Researcher: The target is Endonuclease V from Prochlorococcus: MTRINLVKPSELSDQHLVAEYREIFMVGSALQRSLKSKNWQRTKEQLPKEFTLNIGHVKFFYNKGKYLHKRYLDLINEMKSRGMRPDPERQFKKEQWPSDFYKDWEPNAKDIELIRKRIEEKINQKPTWYRWTKKQDGDSPGNTSESGFLL

The starting minibinder is: SKEALKYLIALAEFIFSKYGGNEESLFFADNLEDVIYSLVFAYYNLKSKKKKEDFKKDLLAGLKKFPKKDRQELVKVFKYVEDTGEIDYSSVQ

The two are predicted to dock like this:
Amino acid sequence: MTRINLVKPSELSDQHLVAEYREIFMVGSALQRSLKSKNWQRTKEQLPKEFTLNIGHVKFFYNKGKYLHKRYLDLINEMKSRGMRPDPERQFKKEQWPSDFYKDWEPNAKDIELIRKRIEEKINQKPTWYRWTKKQDGDSPGNTSESGFLL
Amino acid sequence: SKEALKYLIALAEFIFSKYGGNEESLFFADNLEDVIYSLVFAYYNLKSKKKKEDFKKDLLAGLKKFPKKDRQELVKVFKYVEDTGEIDYSSVQ
Repeated sequence: MTRINLVKPSELSDQHLVAEYREIFMVGSALQRSLKSKNWQRTKEQLPKEFTLNIGHVKFFYNKGKYLHKRYLDLINEMKSRGMRPDPERQFKKEQWPSDFYKDWEPNAKDIELIRKRIEEKINQKPTWYRWTKKQDGDSPGNTSESGFLL
Repeated sequence: SKEALKYLIALAEFIFSKYGGNEESLFFADNLEDVIYSLVFAYYNLKSKKKKEDFKKDLLAGLKKFPKKDRQELVKVFKYVEDTGEIDYSSVQ
């Protein structure tokens, strides 16, 4: 699993962007399993209070359904701007979120710093593998040109 | 440990090749929880009761091959991530 990366989707490599898009629904699915379990009262009482990159990352977001909904829309907008084709049938499932768990949230500077440091560390492990597709500047499928040469 | 993570990724790759799953997520995995979320998600996405039982059998067999201290940590993280109690880990511990 990658992470809920917090930063503007425009800051993400293609790989981080697509991975977060694919995985963001894991939170809602996990919440639904937890809501139906005999352990729910304990899980609810023990929800992580702070953003973390480690154990508890997913459960921290159990009561941030509105944030994740907005995040999902931002991810698909960025994917479209890069010429990617997110699945048009895929919709955020607001019904998975109890109303008192469908809350917004704002990352603080510490949370953002943790994510940026992790993203940098991952990129440095395989720096030539990550791609950064840009909006139109002479680059489109089947339209390849030298720098500054698109007519 | 780093070695336990490497072997868990290998187990997940085997399981995903047989049952499906997001193999790309294993590339980004930093810790046991990362891999375990991907495995649990793949398990609950299976529609067939038979495939769920076979997945569970292969998972538990793979977990038993880890050193005892690693098995204890793996089971703890699996229980935390799954949260349901549907999978019985007693054979691993």

Modeller: All structures and binding outcomes here are computed rather than measured.

Researcher: Does the binder bind the target better with D34V and V40D?

Modeller: No, it is predicted to bind worse. In the binder's helix 3, Asp34 makes a salt bridge with target Arg3 and a backbone hydrogen bond with target Met1; valine only rests against Met1. Asp40 gains a salt bridge with target Arg33, which Val40 hardly reaches, but the pair is a net loss. We keep the starting design.

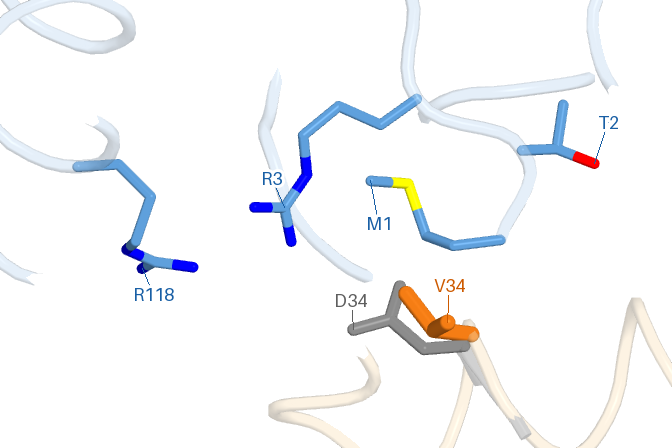
D34V near target Met1 and Arg3, with the old side chain gray, the new one orange and target residues blue. Each close-up shows one of several predicted models, with close polar atoms joined by dashes; the text counts only contacts that most of the models share.

Researcher: Does T84D make it a better or a worse binder?

Modeller: A better one, by prediction. Binder loop residue Thr84 lies against target Arg33. Aspartate instead contacts target Ser37 and Lys38, hydrogen bonding to the Lys38 backbone. A negative charge probably suits this basic patch. This becomes the best design so far, and later variants carry T84D.

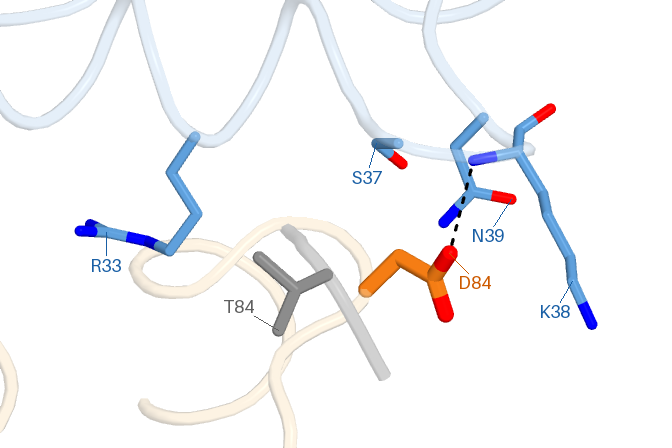
T84D with target Arg33, Ser37, Lys38 and Asn39.

Researcher: How does D83Y change binding?

Modeller: It erodes predicted binding severely. In the same binder loop, Asp83 hydrogen bonds to target Ser34 and Thr43 and, through backbone, to Ser37. Tyrosine keeps the Thr43 bond and adds one to target Lys59, but gives up those to the serines. The site seems to prefer a small charged group to a bulky ring.

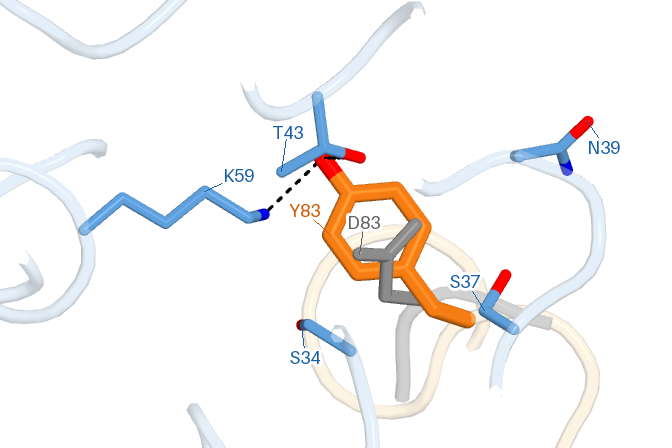
D83Y with target Ser34, Ser37, Thr43 and Lys59.

Researcher: My colleague thinks Y37E binds more poorly than the best design so far. Is that true?

Modeller: No, predicted binding is comparable. Tyr37, in binder helix 3, sits against target Val58, and glutamate keeps that contact, so the ring appears dispensable. With no gain, Tyr37 stays.

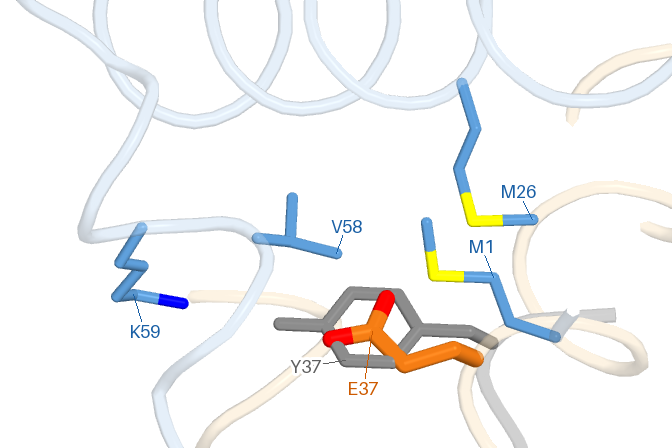
Y37E with target Met1, Met26, Val58 and Lys59.

Researcher: Is binding preserved, improved or reduced following D34P and Y80L?

Modeller: Greatly reduced, in the prediction. Proline loses the links to target Met1 and Arg3, and may also strain helix 3. In binder helix 5, Tyr80 lies against target Ile55 and Lys59 and makes a backbone hydrogen bond with Lys59; leucine only grazes that lysine. Either mutation could be responsible, and neither is kept.

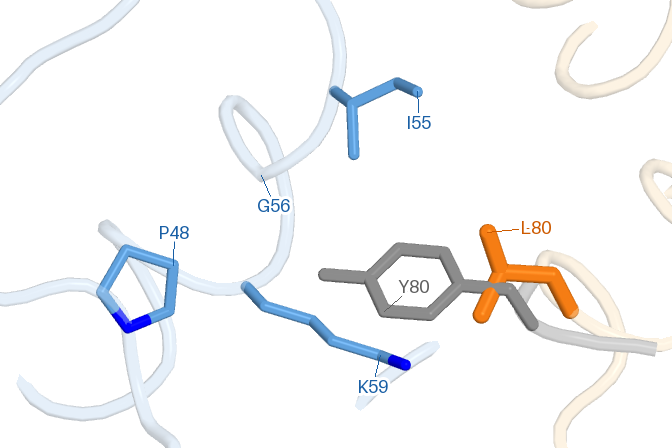
Y80L with target Ile55, Gly56 and Lys59.

Researcher: Is the D30E variant stronger or weaker than the best design so far?

Modeller: It is predicted to be weaker. Binder loop residue Asp30 forms salt bridges with target Arg3, Arg118 and Lys122. Glutamate keeps them and adds packing, but nearby binder Phe28 loses its backbone hydrogen bond to Lys122. The longer side chain may nudge the loop, though the contacts don't clearly explain the drop.

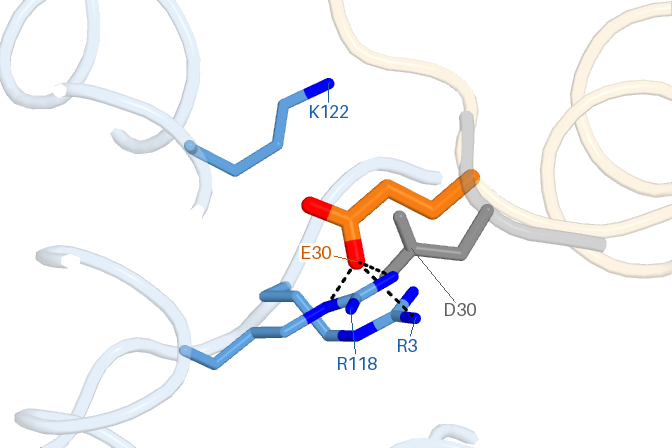
D30E with target Arg3, Arg118 and Lys122.

Researcher: Does the binder do better with S38Y?

Modeller: No, it is modelled as about the same. Ser38, in binder helix 3, only brushes target Met1 and Met26. Tyrosine fits against both and hydrogen bonds to target Thr2 and Glu23. There is evidently room for a ring, but why these contacts bring no benefit is unclear. Ser38 stays.

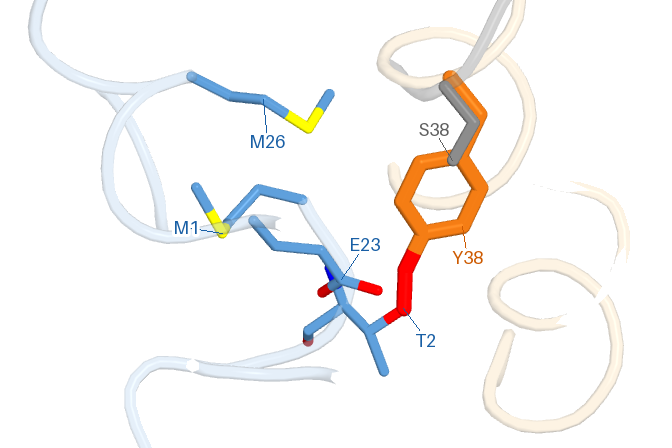
S38Y with target Met1, Thr2, Glu23 and Met26.

Researcher: Does D83N give a better or a worse binder?

Modeller: A far worse one, by prediction. Asparagine is about the size of aspartate and still hydrogen bonds to target Ser34 and Thr43. However, the backbone bond to target Ser37 goes, as does binder Asp84's bond to target Lys38. Asparagine and tyrosine both remove the negative charge near target Lys59, which suggests that charge matters here.

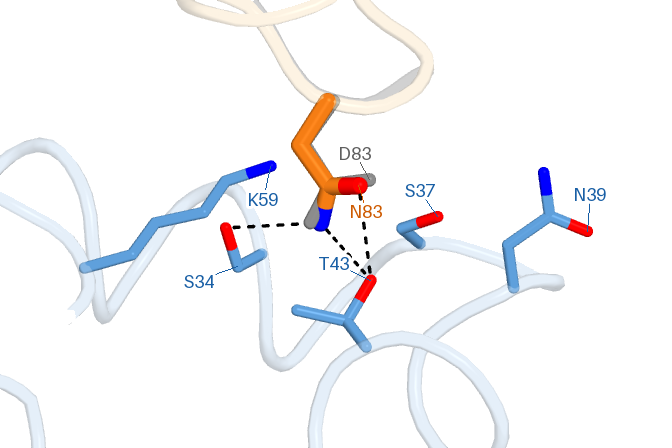
D83N with target Ser34, Ser37, Thr43 and Lys59.

Researcher: What do N22D and Y80E do to binding?

Modeller: They sharply erode predicted binding. Binder loop residue Asp22 gains a salt bridge with target Arg22, but also sits near the like charge of target Glu23. Glu80 scarcely reaches target Ile55 and Lys59, losing the tyrosine's packing and backbone bond. Charge repulsion and lost packing could both contribute.

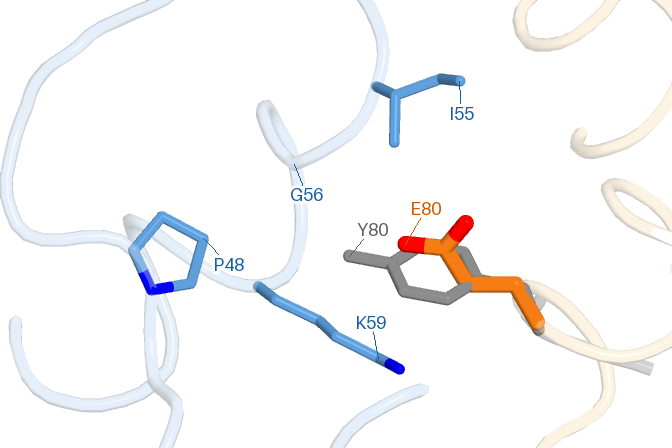
Y80E with target Ile55, Gly56 and Lys59.

Researcher: My colleague expects D34Y to bind more poorly than the best design so far. Does it?

Modeller: Yes, the prediction agrees. Tyrosine settles against target Thr2, Arg3 and His57, but loses the Arg3 salt bridge and the Met1 backbone bond. Binder Asp30 also loses its salt bridge with target Lys122. Packing seems a poor substitute for charge pairing here.

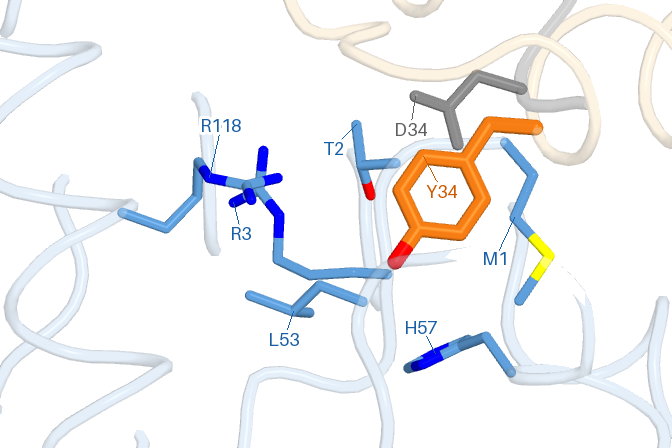
D34Y with target Met1, Thr2, Arg3 and His57.

Researcher: Is binding preserved, improved or reduced with D34W and Y80L?

Modeller: Much reduced, as modelled. Tryptophan hydrogen bonds to target Thr2 and contacts Arg3 and Met26, but cannot supply the salt bridge. Leu80 again loses its hold on target Ile55. Every variant replacing Tyr80 fares very poorly, which hints that the ring matters, although each carries a second mutation.

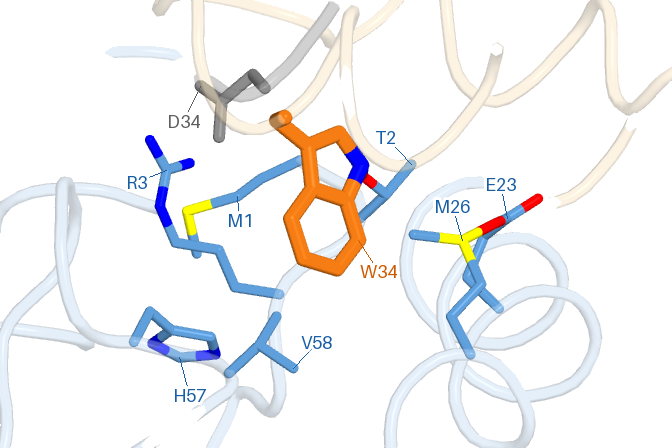
D34W with target Thr2, Arg3 and Met26.

Researcher: Is the variant with S38A and F41I stronger or weaker than the best design so far?

Modeller: Weaker, according to the prediction. Alanine drops the serine's faint contacts. Further along binder helix 3, Phe41 spans target Met26 and Ser29, whereas isoleucine reaches only Met26. Binder Asp84 also loses its contact with target Ser37 and its bond to Lys38. No single change can be blamed.

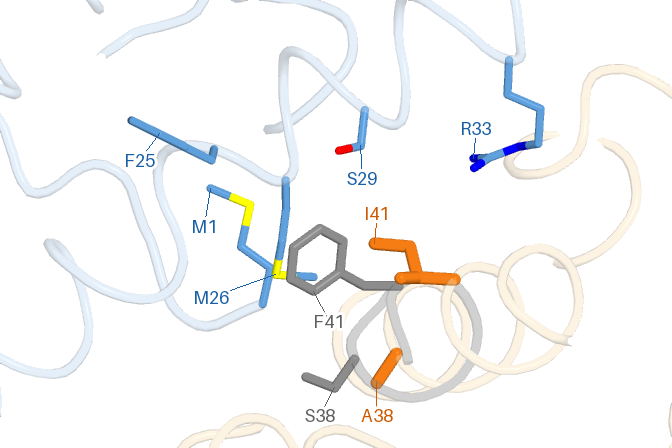
F41I and S38A with target Met1, Met26 and Ser29.

Researcher: Does the binder bind better with F41L and E82Q?

Modeller: No, it is predicted to bind much worse. Leucine likewise keeps target Met26 and loses Ser29. In binder helix 5, Glu82 makes a backbone hydrogen bond with target Arg33, while glutamine has no lasting contact. The Asp84 bond to target Lys38 also goes. Removing a negative charge near this basic patch may contribute, but the pair leaves that unresolved.

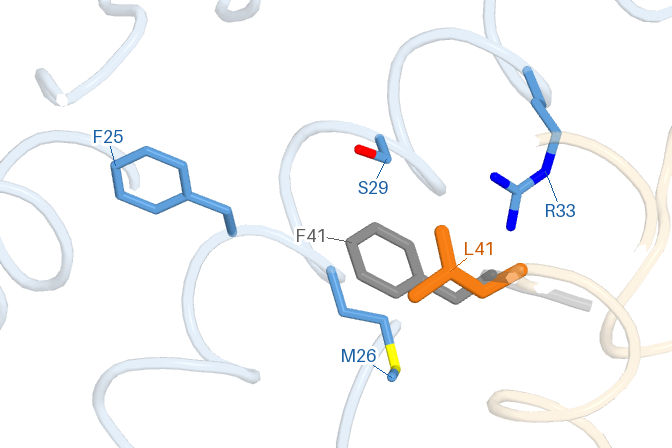
F41L with target Phe25, Met26 and Ser29.

Researcher: Do E33V and D34M make a better or a worse binder?

Modeller: A far worse one is predicted, with no reliable placement on the target, so the new contacts are unknown. In binder helix 3, Glu33 hydrogen bonds to the backbone of target Ile55 and Gly56, which a valine side chain cannot do. Methionine cannot replace Asp34's salt bridge with target Arg3. Losing these neighbouring polar anchors together plausibly undoes the interface.

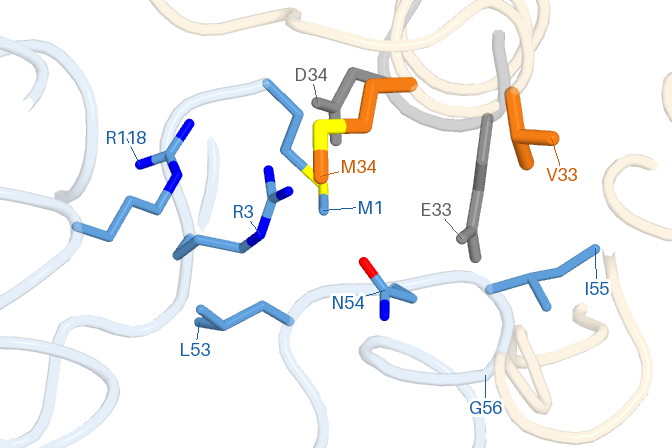
E33V and D34M, laid onto the earlier design's pose, with target Arg3, Ile55 and Gly56.

Researcher: How do F41D and V81A change binding?

Modeller: They boost predicted binding. Asp41 touches target Met26 but not Ser29, just as isoleucine and leucine do, so losing Ser29 is unlikely to explain those earlier declines alone. In binder helix 5, Ala81 gives up the valine's backbone bond with target Arg33. Meanwhile, binder Asp83 gains a salt bridge with target Lys59, and binder Val77 meets target Ile55. The binder may seat a little differently, but the contacts don't settle which mutation helps. Both are kept.

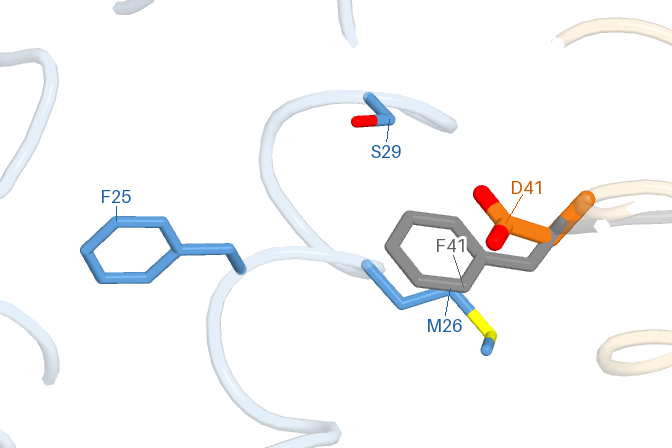
F41D with target Phe25, Met26 and Ser29.

Researcher: Which design is best overall?

Modeller: The one combining T84D, F41D and V81A, predicted to bind far better than the start, with a confidently modelled interface: SKEALKYLIALAEFIFSKYGGNEESLFFADNLEDVIYSLVDAYYNLKSKKKKEDFKKDLLAGLKKFPKKDRQELVKVFKYAEDDGEIDYSSVQ

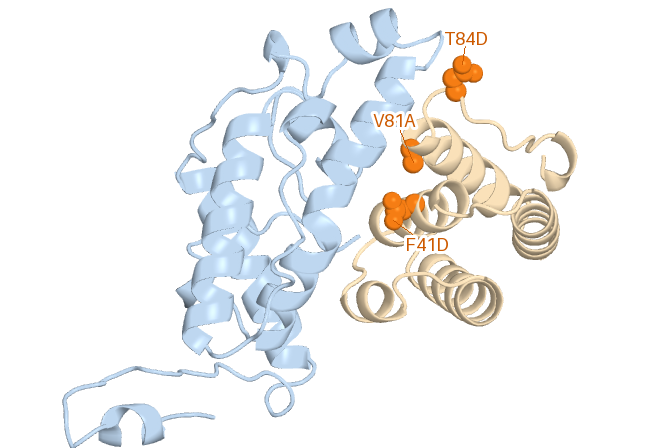
The final complex, with the target pale blue, the binder pale orange and the mutated side chains as orange spheres.

Researcher: What does this target want from a binder?

Modeller: The predictions favor short acidic side chains facing its basic and polar patches: binder Asp30 at target Arg118 and Lys122, Asp34 at Arg3, Asp83 among Ser34, Thr43 and Lys59, and Asp84 at Ser37 and Lys38. Binder Glu24 also pairs with target Arg22, and Glu33 bonds to the backbone of target Ile55 and Gly56, though neither is tested alone.

Aromatic rings supply packing. Binder Tyr80 covers target Ile55 and Lys59, while the untested Phe27 and Phe28 meet target Trp129. Binder positions 37 and 38 tolerate the mutations tried, and position 41 can do without a ring, at least alongside V81A.

The predictions argue against removing the charge at binder positions 34 or 83, lengthening Asp30 and, less certainly, replacing Tyr80. Extra contacts alone are no guarantee of better predicted binding.